# Mutations in a minibinder against an archease domain-containing protein

The binder covered a surface of helices, strands and loops, mixing aromatic and charged side chains, on an archease domain-containing protein from Bacteria candidate phyla. All structures and binding outcomes were computed, not measured.

Target sequence: MGRYEFLEEVALADCAVDVEGNDLDDLFATAAAALADVMVDPATVPSTVERTIALTAPQLDLLLYDWLSELIYRKDRDREVFTRAEVRVSGAGPFELTARVHGGVLDPERTALRADAKAVTFHQFALTSTDGAWRARIVIDI

Starting 63-residue minibinder: SLDELFDLLRELTEVRKNLEYSEYTGEGTDEEIIRLIEAAVEVIKAMIDAVREIIREEREAQQ

Folding the sequences together gives this model.
Amino acid sequence: MGRYEFLEEVALADCAVDVEGNDLDDLFATAAAALADVMVDPATVPSTVERTIALTAPQLDLLLYDWLSELIYRKDRDREVFTRAEVRVSGAGPFELTARVHGGVLDPERTALRADAKAVTFHQFALTSTDGAWRARIVIDI
Amino acid sequence: SLDELFDLLRELTEVRKNLEYSEYTGEGTDEEIIRLIEAAVEVIKAMIDAVREIIREEREAQQ
Repeated sequence: MGRYEFLEEVALADCAVDVEGNDLDDLFATAAAALADVMVDPATVPSTVERTIALTAPQLDLLLYDWLSELIYRKDRDREVFTRAEVRVSGAGPFELTARVHGGVLDPERTALRADAKAVTFHQFALTSTDGAWRARIVIDI
Repeated sequence: SLDELFDLLRELTEVRKNLEYSEYTGEGTDEEIIRLIEAAVEVIKAMIDAVREIIREEREAQQ
């Protein structure tokens, strides 16, 4: 499992996170976990909902943006936060993503809410690989 | 309707993505337009919340 770290000096309206993964699948799964952790304490979200997501994009940076944007959209539409994901990324342009996501419905009485993730941004965005491992920096508008 | 508001939310998100991607790739972008889109998204989200509250109140009144 990859690692993620929220940057301590976050602007008032933004939250920056560094994400690492052993491969693209791990990177995308770790990024989804980081997004959920921005919004909620993951330990307070039961795993009662399972959904599937399929996306395609011409470039990996766009695919990562679209991936996180879809999770935000589903949170806005269905009030569901997904704390864990099983992701497969394939292709060499266009790229394809398939995922199974796990989480639960936001319950204001039980879920420990931290912030609302409003949008993914390309501000300071980075997606790089070194020796087969992947790293990303993602700024989320909160 | 909620469906129309969510369709608009997706459309605005796509526009923001394309503008920010243009800046990210070095082609530049219009920061004022990005700020307007951010404001529009906030309005749409507020409208979604309001519509949801109306629906909830109507369901409770029918019980």

Each variant was made from, and compared with, the best design so far, called the working design. Residues belong to the binder unless assigned to the target.

## The helix 2 tail and the start of helix 1

The mutation p.Gln62Glu changed a helix 2 residue with no persistent target contact. Affinity was estimated to be close to that of the working design, which was retained. Glutamate also stayed clear of the target, probably explaining the indifference.

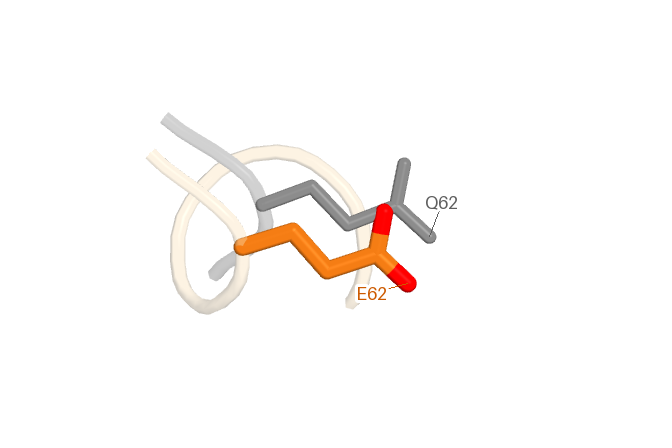
The p.Gln62Glu site, with the old side chain gray and the new orange; target residues, blue in close-ups, are too distant to appear. Throughout, dashed lines are the polar contacts of just the one model drawn; only those that persist from model to model count as bonds in the text.

In helix 1, p.Phe6Leu replaced a ring resting against target Tyr73 and Arg77. The interface was predicted to weaken. Leucine reached only target Arg77, suggesting that the broader ring covered this patch better.

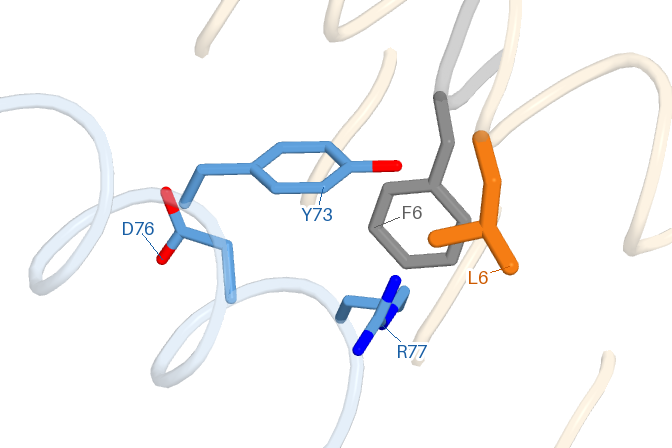
The p.Phe6Leu site beside target Tyr73, Asp76 and Arg77.

## The middle of helix 1

In p.Thr13Ile + p.Lys17Glu + p.Arg52Lys, the original Thr13 grazed target Tyr65 and Ser69, while Lys17 lay against target Leu62 and Tyr65 and formed a salt bridge with target Asp66. Arg52, in helix 2, touched target Arg79 and hydrogen-bonded to the target backbone at Asp76 and Arg77. The variant was expected to bind far less tightly. It could not be placed reliably; repulsion between Glu17 and target Asp66 was one possible cause.

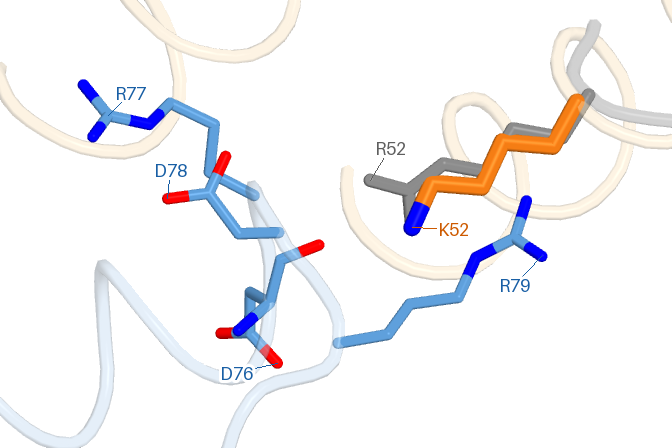
The p.Arg52Lys mutation overlaid on the earlier pose, near target Asp76, Arg77 and Arg79.

The pair p.Lys17Asn + p.Tyr21His changed the same lysine and a tyrosine that hydrogen-bonded to target Gln59 and Asp61 and touched target Leu62 and Phe122. Predicted binding was much worse. No dependable arrangement emerged, perhaps because the shorter side chains could not reach those partners.

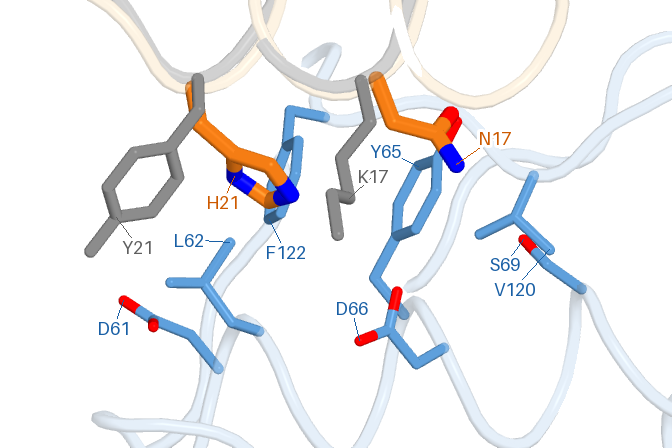
The p.Lys17Asn + p.Tyr21His pair overlaid on the earlier pose, near target Asp61, Leu62, Asp66 and Phe122.

The mutation p.Asn18Ile altered a residue without a lasting target partner. Its computed effect was to boost binding, and it entered the working design. Isoleucine also lacked a partner, but Lys45 and Arg52 gained salt bridges to target Asp116 and Asp78, respectively. Isoleucine suits helices better than asparagine, so the benefit may have been structural.

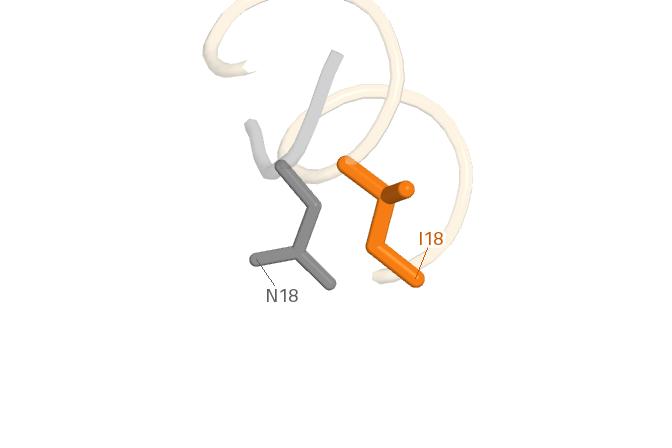
The p.Asn18Ile site, with no target residue near enough to draw.

With p.Arg16Trp, the binder gave up an arginine that touched target Ala119 and paired with target Asp141. The predicted verdict was a loss. Tryptophan found no stable contact, suggesting that bulk could not replace a positive charge at this strand.

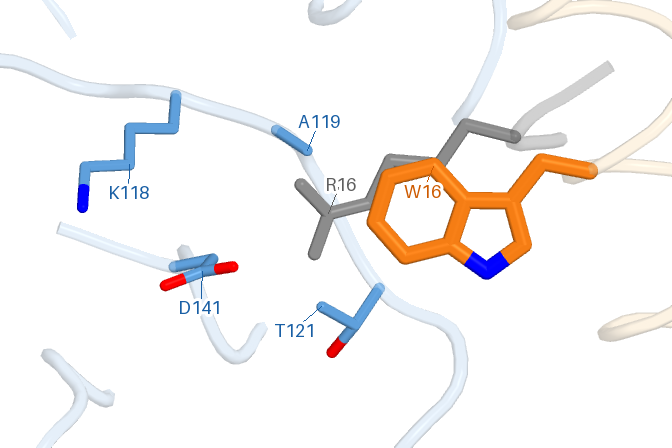
The p.Arg16Trp site beside target Ala119 and Asp141.

The variant p.Arg10Gln + p.Lys17Met neutralized two residues: Arg10 paired with target Glu70 and lay on target Tyr73, while Lys17 did likewise with target Asp66 and Tyr65. Affinity was estimated to be far lower. The binding geometry was uncertain; removing both partners of the acidic target helix was a plausible cause.

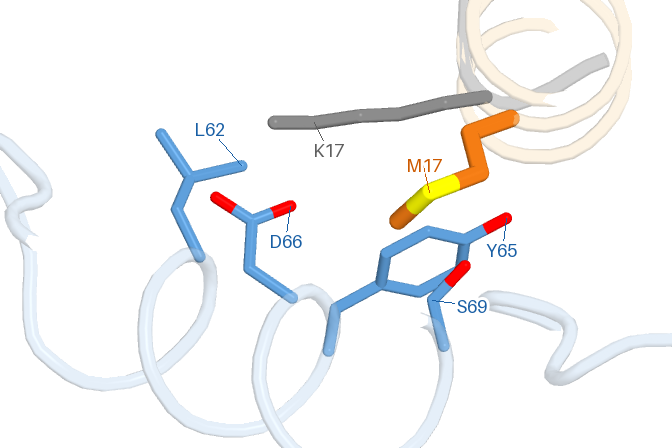
The p.Lys17Met mutation overlaid on the earlier pose, near target Tyr65 and Asp66.

## Around position 9 and along helix 2

The mutation p.Leu9Lys replaced a helix 1 leucine nestled against target Tyr73, Asp76 and Arg77. The interface was predicted to become much weaker. Lysine formed a salt bridge with target Asp76, which in this background apparently did not repay the lost nonpolar contact.

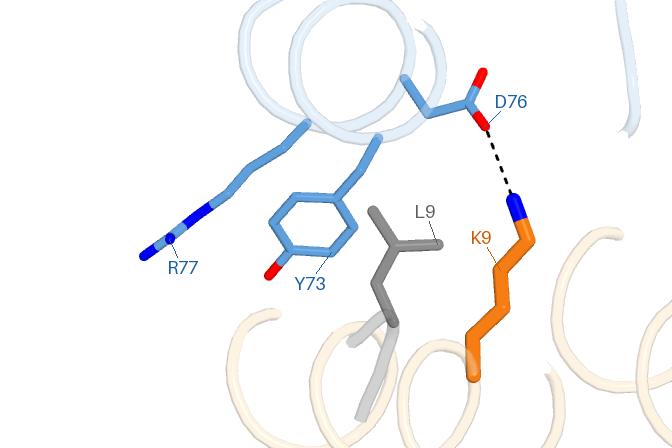
The p.Leu9Lys site beside target Tyr73, Asp76 and Arg77.

The pair p.Arg10Leu + p.Glu38Tyr removed the arginine contacting target Glu70 and Tyr73, and a helix 2 glutamate near the similarly charged target Asp141. The variant was expected to bind far less tightly. No trustworthy complex was obtained; losing the salt bridge may have outweighed any relief of repulsion.

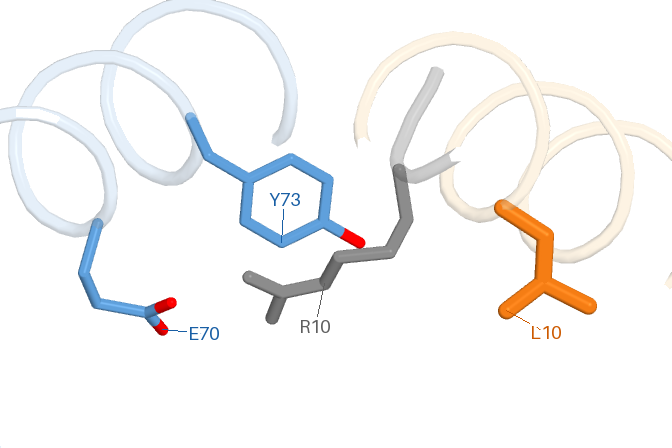
The p.Arg10Leu mutation overlaid on the earlier pose, near target Glu70 and Tyr73.

In helix 2, p.Ile44Val shortened a side chain that did not steadily engage the target. Predicted binding was worse. Valine made no contact either, but Leu9 lost its hold on target Tyr73, Asp76 and Arg77, possibly through altered packing within the binder.

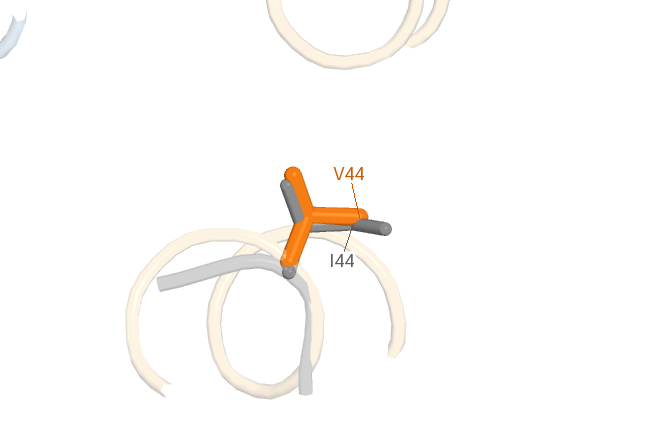
The p.Ile44Val site, with the old binder overlaid on the new pose and no target residue nearby.

The variant p.Leu9Lys + p.Thr13Leu + p.Ile34Leu changed the leucine on that same patch, a threonine brushing target Ser69 and Tyr73, and a helix 2 residue without steady contacts. Its computed effect was to boost binding, and all three mutations were carried forward. The binder shifted: Lys9 paired with target Asp76, Leu13 skimmed target Tyr65 and Ala119, and Leu34 remained unengaged. Asp3 also gained a salt bridge to target Arg77. Since p.Leu9Lys alone had been strongly disfavored, one or both companions probably enabled the new fit.

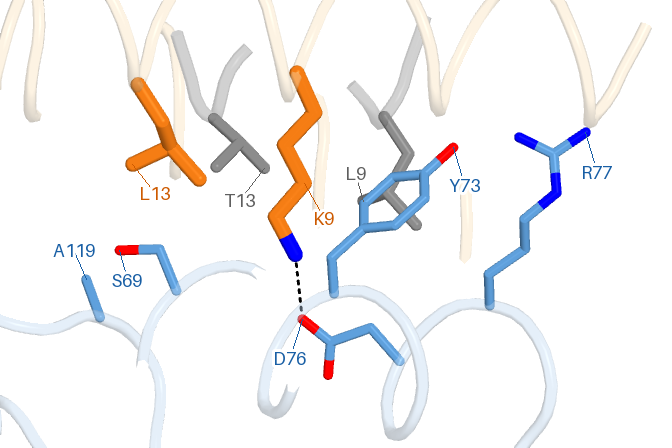
The p.Leu9Lys + p.Thr13Leu sites beside target Tyr73, Asp76, Arg77 and Ala119.

## The end of helix 1 and neighboring helix 2

In p.Glu20Ser + p.Tyr21Leu, the original Glu20 touched target Thr121 and Phe122 and hydrogen-bonded to the latter's backbone. Tyr21 hydrogen-bonded to target Asp61 and rested on target Leu62 and Phe122. The predicted verdict was a large loss. The binder had no reliable placement, perhaps because the smaller residues sacrificed both hydrogen bonding and surface coverage.

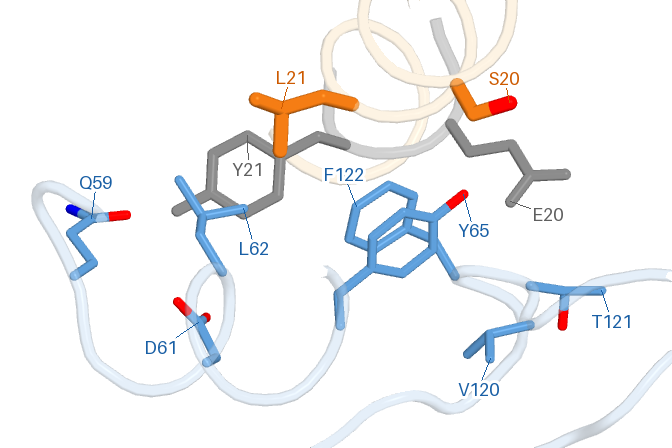
The p.Glu20Ser + p.Tyr21Leu sites beside target Asp61, Leu62, Thr121 and Phe122.

The pair p.Glu38Arg + p.Ile44Val changed two helix 2 residues, neither then in steady contact with the target. Affinity was estimated to be higher, and both mutations joined the working design. Neither new residue engaged the target, but Asp49 and Arg52 gained salt bridges to target Lys118 and Asp116, respectively. Longer-range attraction between Arg38 and target Asp141 may have helped. However, p.Ile44Val had been tested alone only in an earlier background, so credit remained uncertain.

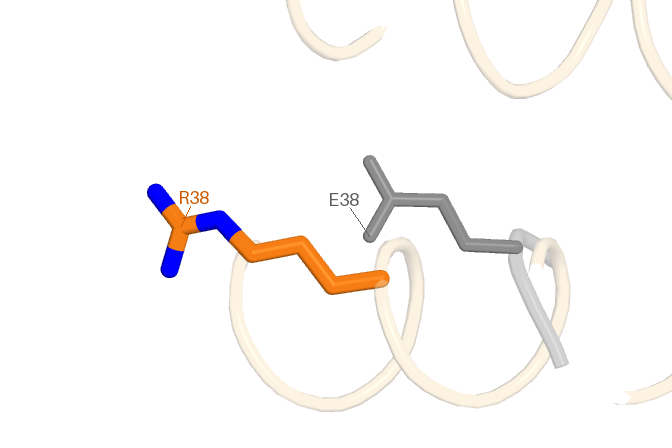
The p.Glu38Arg site, with the old binder overlaid on the new pose and no target residue nearby.

## Along the contact face of helix 1

The mutation p.Phe6Asp replaced the ring now lying against target Asp76 and Arg77. The interface was predicted to weaken greatly. Aspartate made no lasting contact, and Asp3, Asp49 and Arg52 lost salt bridges. A short acid probably could not cover this patch and may have been repelled by target Asp76.

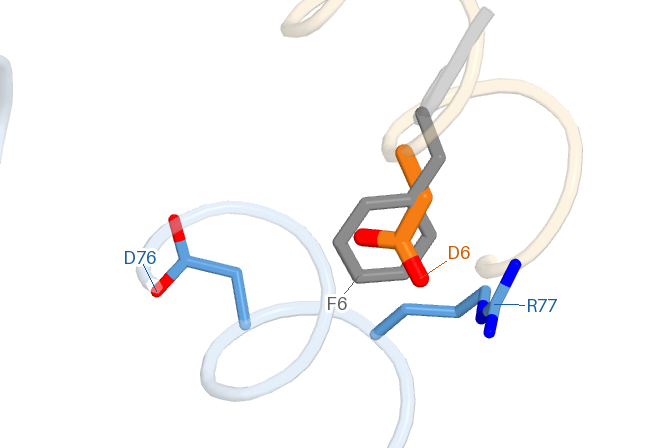
The p.Phe6Asp site beside target Asp76 and Arg77.

On its own, p.Arg10Leu replaced the arginine paired with target Glu70 and resting on target Tyr73. The variant was expected to bind far less tightly. The binder moved, with Leu10 settling against target Tyr73, Asp76 and Arg77 while Phe6 lost its contacts there. Nonpolar contact apparently could not substitute for a salt bridge that helped position the helix.

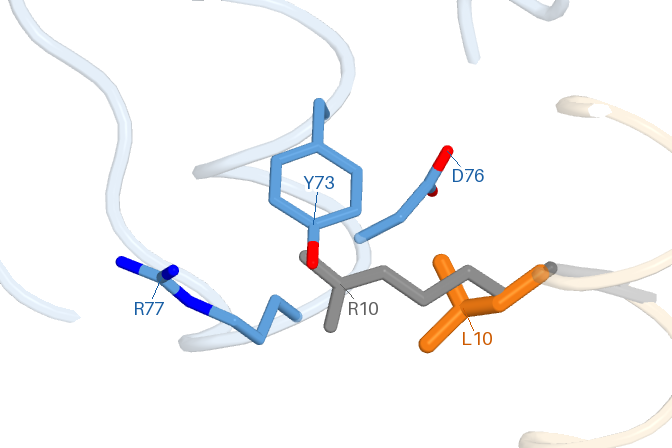
The p.Arg10Leu site near target Tyr73, Asp76 and Arg77, with the old binder overlaid on the new pose.

The pair p.Glu20Pro + p.Asp49Thr changed the glutamate contacting target Thr121 and Phe122 and the helix 2 aspartate paired with target Lys118. Predicted binding was much worse. No clear binding mode emerged; proline may have distorted helix 1, and threonine could not retain the salt bridge.

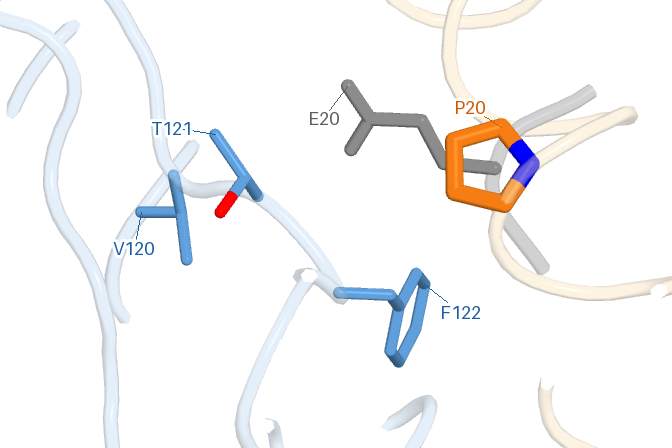
The p.Glu20Pro site beside target Val120, Thr121 and Phe122.

The variant p.Asp3Trp + p.Arg10Phe + p.Glu20Leu replaced the charged partners of target Arg77, Glu70 and the Phe122 backbone, respectively. Its computed effect was to reduce binding sharply. The complex could not be modelled with confidence, plausibly because hydrophobic side chains could not reproduce those polar interactions.

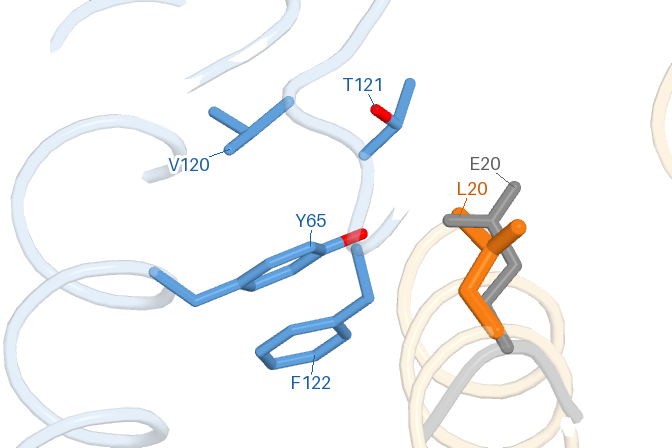
The p.Glu20Leu mutation overlaid on the earlier pose, near target Tyr65, Thr121 and Phe122.

## The whole interface

The best design carried p.Leu9Lys + p.Thr13Leu + p.Asn18Ile + p.Ile34Leu + p.Glu38Arg + p.Ile44Val. It was predicted to bind far better than the starting design, with a confidently modelled interface.

Final sequence: SLDELFDLKRELLEVRKILEYSEYTGEGTDEEILRLIRAAVEVVKAMIDAVREIIREEREAQQ

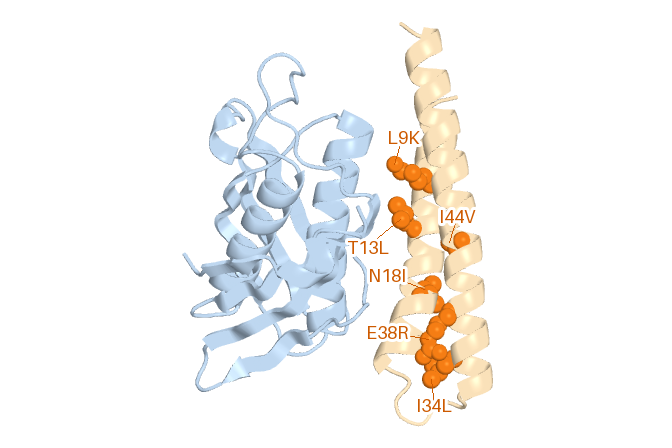
The final complex, with the target pale blue, the binder pale orange and the mutated side chains as orange spheres.

The predictions favored an interface carried mainly by helix 1, with an aromatic ring at position 6 against target Asp76 and Arg77, and long positive side chains at positions 10, 16 and 17 facing target Glu70, Asp141 and Asp66. They also favored keeping Glu20 and Tyr21 around target Phe122 and Asp61, where the untested Tyr24 also lay. Evidence for positions 17, 20 and 21 came only from combined mutations. Asp3, Lys9, Asp49 and Arg52 added complementary charges, although Lys9 was favored only alongside Leu13 and Leu34.

The predictions disfavored shrinking the aromatic contacts, neutralizing or reversing the positive charges on helix 1, and combinations placing serine, proline or leucine at position 20. Every predicted gain included a mutation without steady target contact, suggesting that the main contacts were best preserved while the supporting residues were varied.